Q: The target is a DUF2508 domain-containing protein from Oscillospiraceae: MKEAFGPADNIADGKMYLRLAADMDNRIAELRDRFNSTGDMQFYYKIQELKKIRREHRDTAALLLRRGELREREKAGKGEHCR

The starting nanobody, numbered sequentially, is: QVQLVESGGGLVQAGGTLKLSCAASGSWYSITSMAWYRQAPGKQRELVASITSGGSTNYADSVKGRFTISKDNAENTLYLRMNSLKPEDTAVYYCKARGFEGLRGYDYWGQGTQVTVSS

The two are predicted to dock like this:
């Protein structure tokens, strides 16, 4: 079962995707150690999969952060009076 | 999509130990935090313990010092080690994950595993 949580906050969500990408570095390092110690190719293929996902998280973060910055700029522009 | 499957529940005598597992599959790569909840018959579901992707943990006061939440990043598995079990710990234990599906955040719940503590 899944349930949506809270209203979207593009900046906060973008920062969270950056955290998810950084967490992938740790997972990849653990798998690299297992590959180096065992020679088992399943770890090598898993590393390549995680590298792709890490890139996707970084791309999603950039999208959300850009959307959030644009929305904040629009709010600031709408709230500004001539001087 | 994230799917969560709990295991490790069962019948145990008071003072005993159990280790619950929760395997995450599907789009687990976007999970930001995980938690264990429990629900005894006739009671509301309550938080037992939580852990963030960065490793920060929280515990309900009723289980502090007895229960330990942990995760294995390589296996994508959440654990709850339960020591010094008491009859009041009897409940269905649920795994919860919080994460993203595309650009939107969701909470995901497992089906639950029964823990029964007899005197």
């Amino acid at each position: 079962m899944k349930e949506a949580f809270g209203p979207a906050d593009n900046i906060a969500d973008g920062k969270m995707y950056l955290r998810l990408a950084a967490d992938m570095d740790n997972r990849i390092a653990e798998l690299r150690d297992r590959f180096n110690s065992t020679g088992d190719m399943q770890f090598y293929y898993k590393i390549q999969e995680l590298k792709k996902i890490r890139r996707e998280h970084r791309d999603t973060a950039a999208l959300l952060l850009r959307r959030g910055e644009l929305r904040e700029r629009e709010k600031a522009g709408k709230g500004e009076h001539c001087r | 999509q994230v799917q969560l499957v709990e295991s490790g529940g069962g019948l145990v005598q008071a003072g005993g130990t159990l280790k619950l597992s929760c395997a995450a599959s599907g789009s687990w790569y976007s999970i930001t935090s995980m938690a264990w909840y429990r629900q005894a018959p006739g009671k509301q579901r309550e938080l037992v313990a939580s852990i963030t992707s960065g490793g920060s943990t929280n515990y309900a006061d009723s289980v502090k010092g007895r229960f330990t939440i942990s995760k294995d990043n390589a296996e994508n598995t959440l654990y709850l080690r339960m020591n010094s079990l008491k009859p009041e710990d009897t409940a269905v234990y649920y795994c919860k994950a919080r994460g993203f599906e595309g650009l939107r955040g969701y909470d995901y719940w497992g089906q639950g595993t029964q823990v029964t503590v007899s005197s």

A: All structures and binding effects here are computed, not measured.

Q: What do G102I, G105V and Y106V do to the nanobody's CDR3?

A: They are expected to reduce affinity. Originally, the G102 and G105 backbones hydrogen-bond to target Y17 and F5, while Y106 rests against target K2, E3 and A4. Branched side chains may distort this loop, but the mutant cannot be placed reliably. The starting design remains the template.

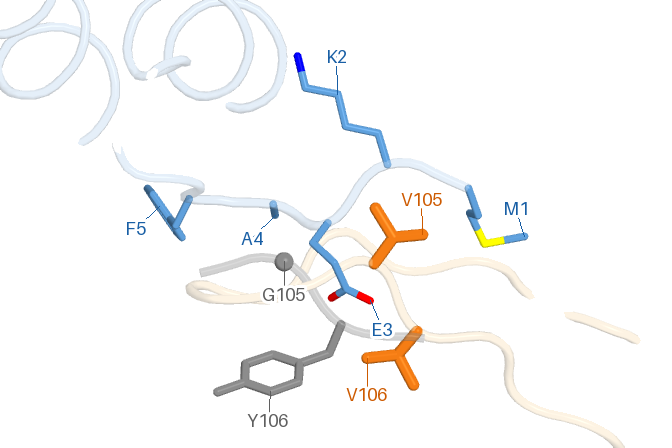
Y106V and G105V near target M1 to F5, with old side chains gray, new ones orange and target residues blue. Here and below, any dashes link polar atoms that lie close in one sampled model; the text follows the consensus of the predictions, so the two can differ.

Q: What about R98Y, D107E and Y108S, also in CDR3?

A: The predicted effect is negative. In the template, R98 contacts target F5, Y108 contacts target K2, and D107 pairs backbones with target E3. The mutant's position is uncertain, leaving the cause open.

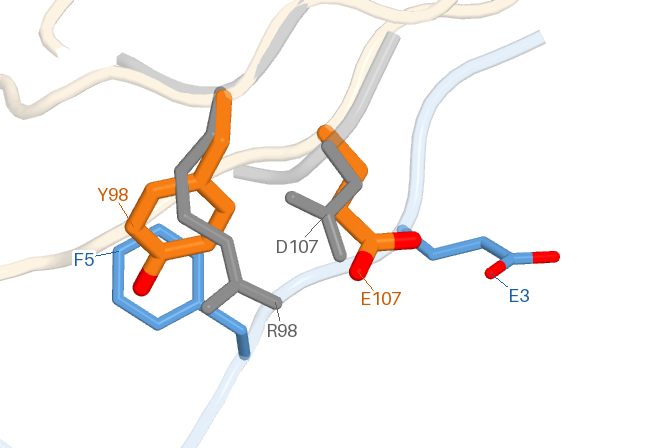
D107E and R98Y overlaid on the template's pose, near target E3 and F5.

Q: And S53R in CDR2, with G99Y and E101I in CDR3?

A: This mutant is inferior by the score. It replaces S53, which hydrogen-bonds to target D23, and removes the charge behind E101's salt bridge to target K2. Tyrosine also adds bulk where G99 grazes target F5. No dependable model shows which matters.

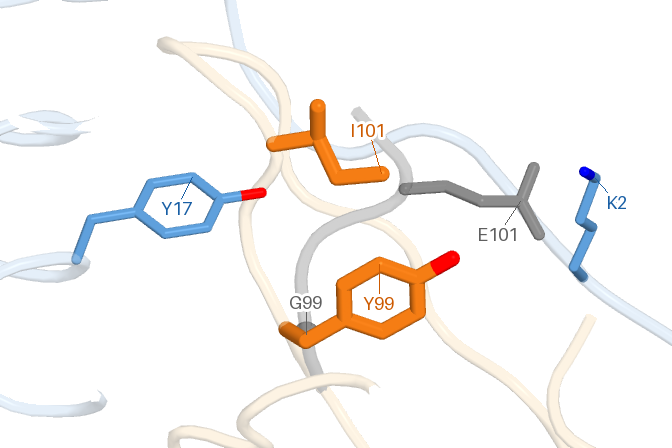
E101I and G99Y overlaid on the template's pose, near target K2 and Y17.

Q: How does W28Y in CDR1 fare with R98K and Y108F?

A: The set is predicted to be deleterious. The original residues touch target R27, F5 and K2, respectively. Each change conserves aromatic character or charge, yet no convincing complex emerges, so the loss is unexplained.

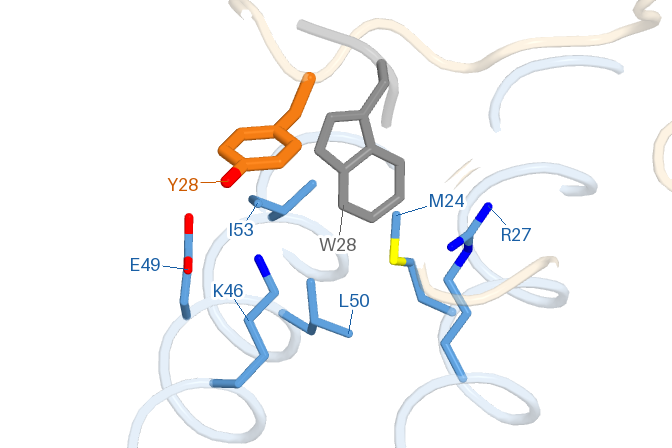
W28Y overlaid on the template's pose, near target M24, R27, L50 and I53.

Q: What follows from R98E and Y106L?

A: Affinity is expected to fall. The charge beside target F5 is reversed, and the ring along target K2 to A4 disappears. Either might weaken the hold on that strand, though the new contacts are unknown.

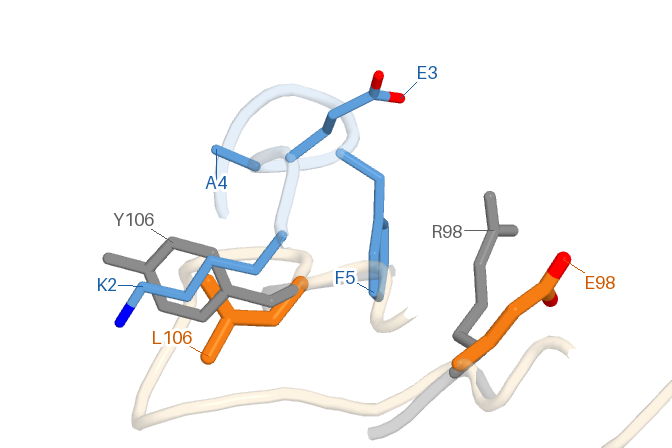
Y106L and R98E overlaid on the template's pose, near target K2 to F5.

Q: What about S53I with F100Y?

A: The pair is predicted to be beneficial and becomes the template. Binder I53 trades serine's hydrogen bond to target D23 for packing against target R19 and L20. Y100 keeps the ring's contacts with target D13, M16 and Y17, and adds a hydrogen bond to D13. These gains apparently outweigh binder Y29 losing target M24, E49 and L50.

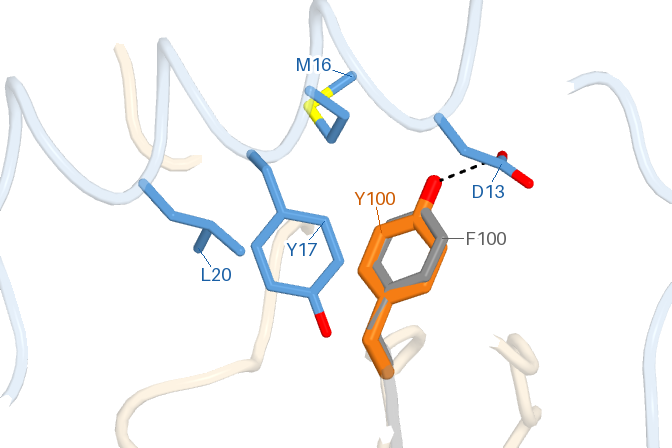
F100Y beside target D13, M16, Y17 and L20.

Q: How about T52N and G54E in CDR2, plus G105A?

A: They are expected to enhance affinity and are carried forward. Target R19, only brushed by G54, now forms a salt bridge with E54, while N52 gains just a glancing contact with it. A105 keeps the backbone bond to target F5 and also nestles against that residue, as binder D107 loses touch with it. Charge pairing plausibly helps, but no change is isolated.

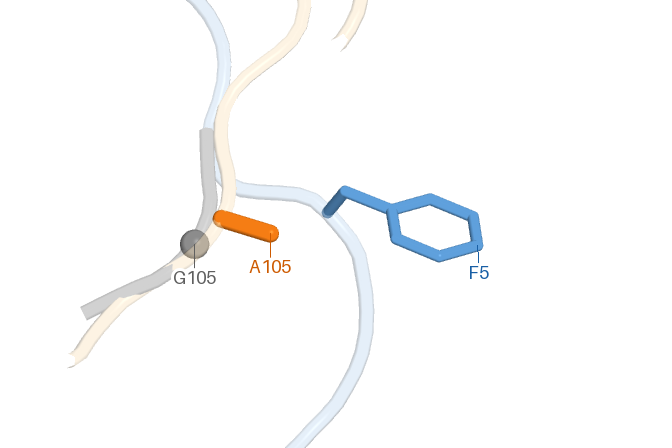
G105A beside target F5.

Q: What happens with R98F, Y100I and Y106M?

A: The predicted effect is strongly negative. The mutant gives up the tyrosine bonded to target D13, the ring along target K2 to A4 and the arginine beside target F5. Hydrophobicity alone may be a poor substitute, but no trustworthy placement supports that reading.

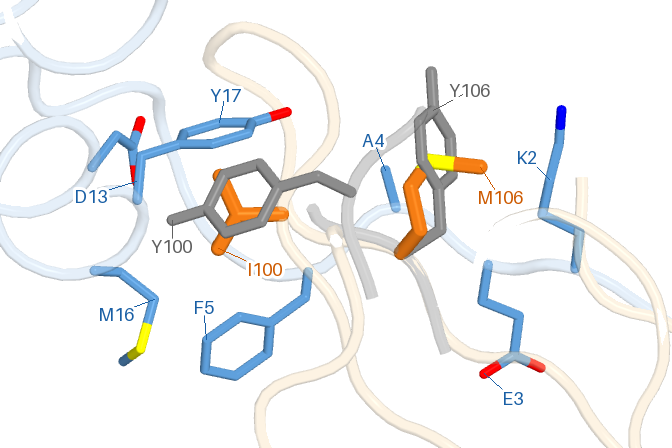
Y100I and Y106M overlaid on the template's pose, near target K2 to F5, D13, M16 and Y17.

Q: And Y29K with I31L, in CDR1?

A: They are predicted to be highly deleterious. K29 retains tyrosine's contact with target I53 and its backbone bond to target H57, and position 31 still just skims target L20. However, the nanobody shifts, and its W28 and N73 lose contacts with target R27. The ring may help seat the loop.

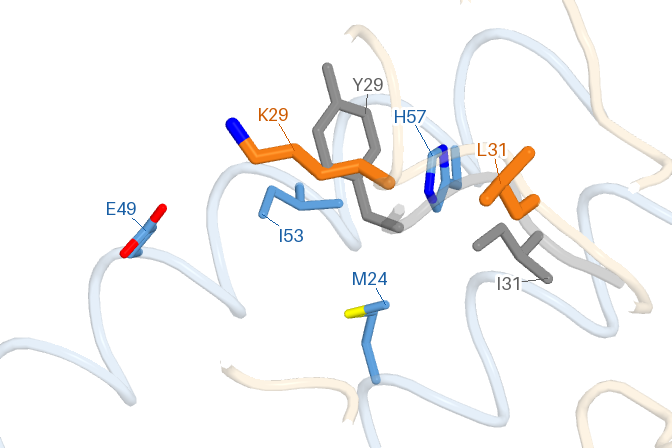
Y29K and I31L near target M24, E49, I53 and H57.

Q: What do T32W, R98I and E101Q do?

A: They are expected to reduce affinity sharply. Tryptophan may be too large where T32 meets target M16 and L20. Glutamine cannot keep the salt bridge to target K2, and the side chain beside target F5 is altered too. The mutant's placement is too doubtful to assign blame.

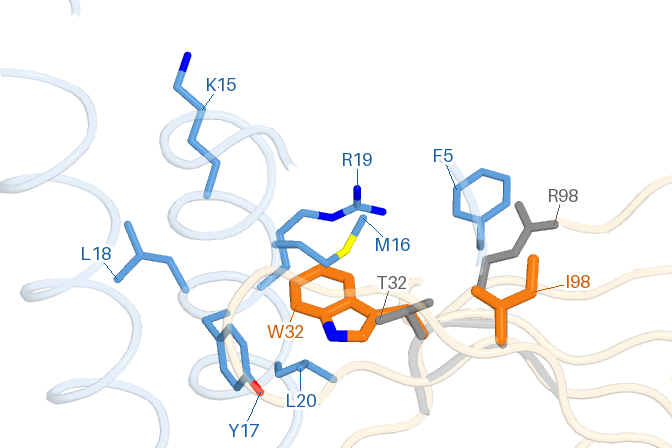
T32W and R98I overlaid on the template's pose, near target F5, M16 and L20.

Q: How does Y100I fare alongside A105P?

A: The mutant is inferior by the score. I100 keeps target Y17 but loses D13 and M16. P105 loses target F5, consistent with proline lacking a backbone NH to donate. Binder E101 and Y106 also let go of target K2.

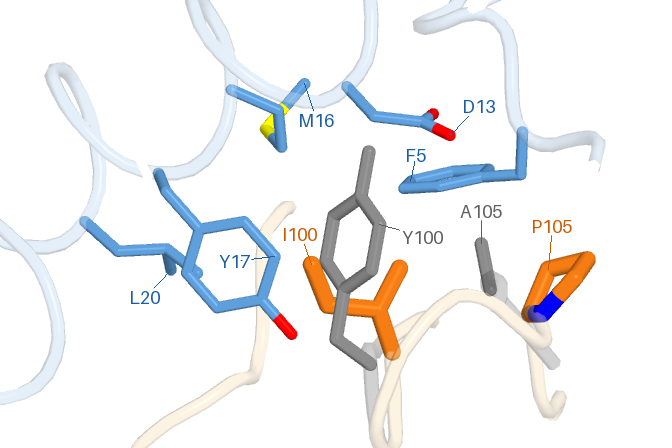
Y100I and A105P near target F5, D13, M16 and Y17.

Q: What about S30L and T32V in CDR1, with G99A?

A: The predicted effect is positive, making this the template. S30 hardly reached the target, whereas L30 lies against target Y17 and H57. V32 keeps threonine's contacts with target M16 and L20, nonpolar neighbors that probably suit it. A99 makes no lasting contact, and binder A105 loses its packing with target F5. The credit cannot be divided.

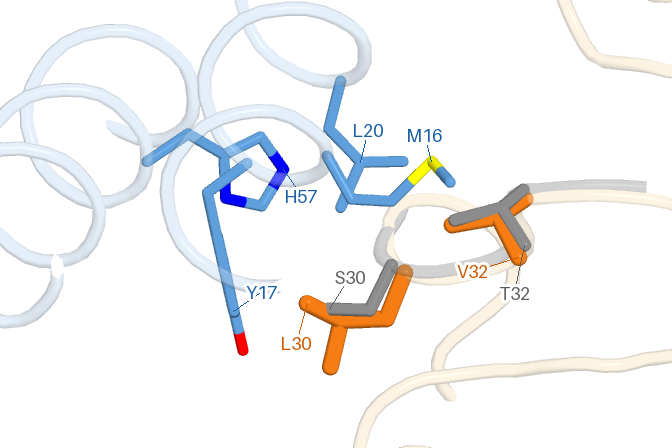
T32V and S30L near target M16, Y17, L20 and H57.

Q: What if I53S and Y100F restore those starting residues?

A: The reversal is predicted to be deleterious. S53 still touches target D23 but loses R19 and L20, and binder E54's salt bridge to R19 disappears. F100 adds contact with target L20 but cannot hydrogen-bond to D13. This supports the isoleucine and tyrosine as a pair.

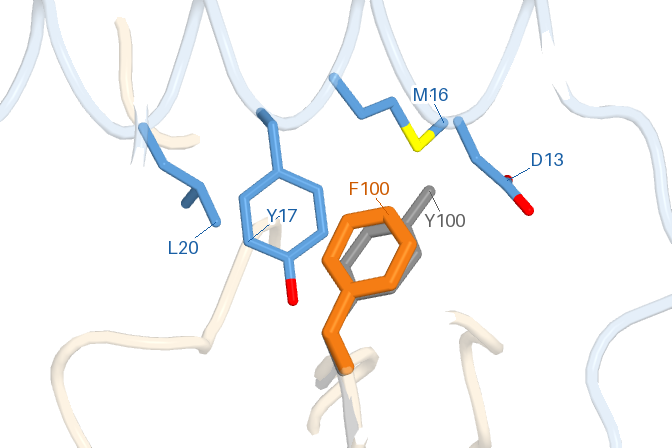
Y100F beside target D13, M16, Y17 and L20.

Q: And L30E with E54D?

A: A large drop in affinity is expected. Leucine's packing against target Y17 and H57 gives way to faint contact with L20 and H57. D54, perhaps too short, loses target R19. Farther away, binder A105 and D107 lose their backbone bonds to target F5 and E3.

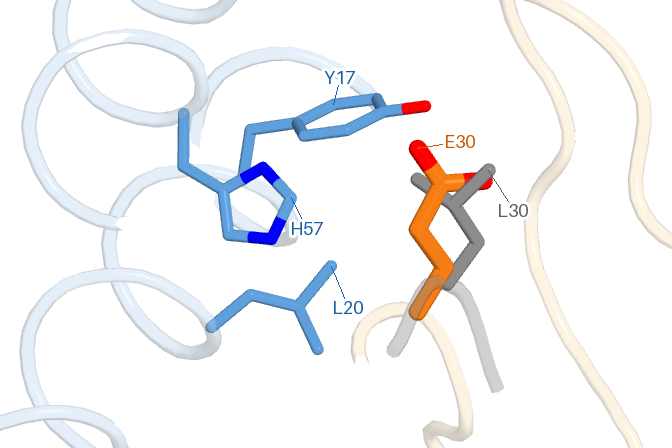
L30E near target Y17, L20 and H57.

Q: What about L30Q with E54G?

A: The predicted effect is negative. Q30 hydrogen-bonds to target Y17 in place of leucine's packing, and G54 merely brushes target R19. The new bond apparently does not repay the lost packing and salt bridge.

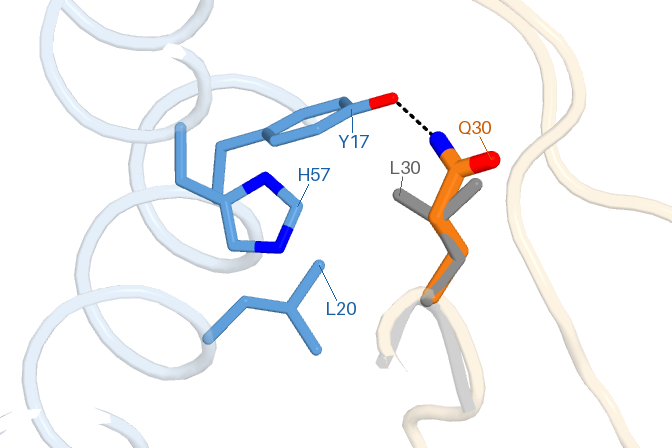
L30Q near target Y17, L20 and H57.

Q: How do Y29S in CDR1 and R104A in CDR3 fare?

A: This mutant is far inferior by the score. S29 still touches target I53 but loses the backbone bond to H57. A104 loses arginine's hydrogen bond to the target's G6 backbone and its contact with A8. The nanobody shifts, perhaps because both loops lose support.

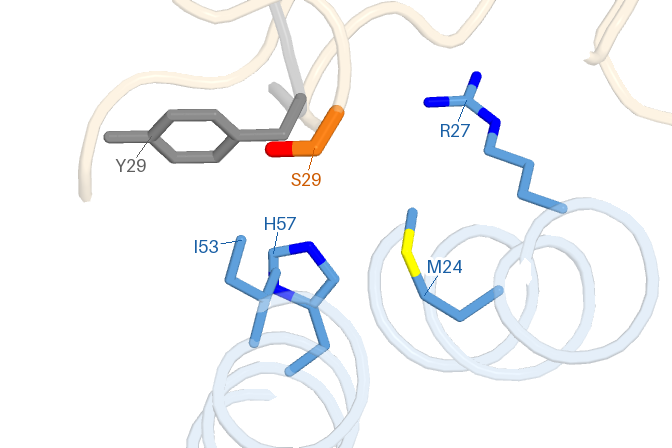
Y29S near target M24, R27, I53 and H57.

Q: What about Y100S, Y106V and D107S?

A: They are expected to reduce affinity. S100 loses target D13 and only skims M16, Y17 and L20, while V106 and S107 disengage from the target's K2 to A4 strand. The nanobody moves, and its L30 leaves target Y17 and H57. The smaller side chains probably cannot span these surfaces.

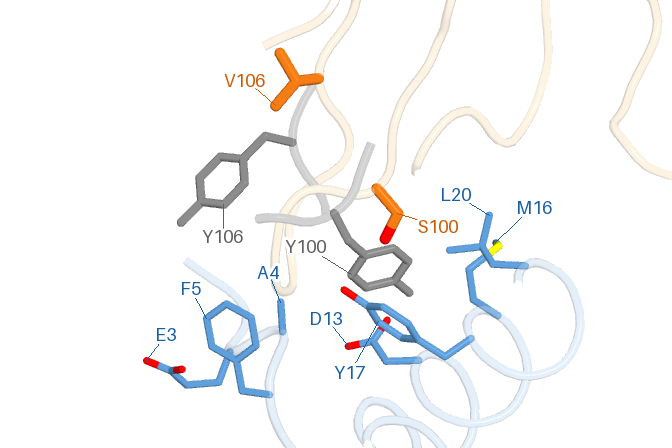
Y100S and Y106V near target E3 to F5, D13, M16 and Y17.

Q: Which design ranks best overall?

A: The template carrying S30L, T32V, T52N, S53I, G54E, G99A, F100Y and G105A is far superior to the start by the score, with a confidently modelled interface: QVQLVESGGGLVQAGGTLKLSCAASGSWYLIVSMAWYRQAPGKQRELVASINIEGSTNYADSVKGRFTISKDNAENTLYLRMNSLKPEDTAVYYCKARAYEGLRAYDYWGQGTQVTVSS

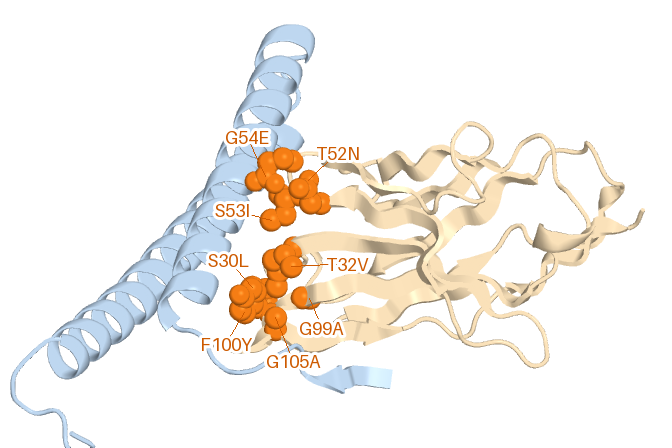
The final complex, with the target pale blue, the binder pale orange and changed side chains as orange spheres.

Q: What does this target want from a binder?

A: The predictions favor a binder that grips both the target's N-terminal strand and its helices. Along the strand, binder A105, D107 and W109 make backbone bonds, supported by R98, Y106 and Y108, while E101 pairs with target K2 and R104 reaches the adjoining loop.

On the helices, they favor tyrosine at binder position 100 for target D13, M16 and Y17, and aromatics at 28 and 29. Aliphatic side chains suit binder positions 30, 32 and 53, around target M16 to L20, and glutamate at 54 reaches target R19.

They disfavor losing the binder's rings at 29, 100 or 106, replacing R98, shortening E54, or placing polar residues at 30, tryptophan at 32, or valine or proline at 105. Every mutant combines changes, so each single-position preference remains an inference.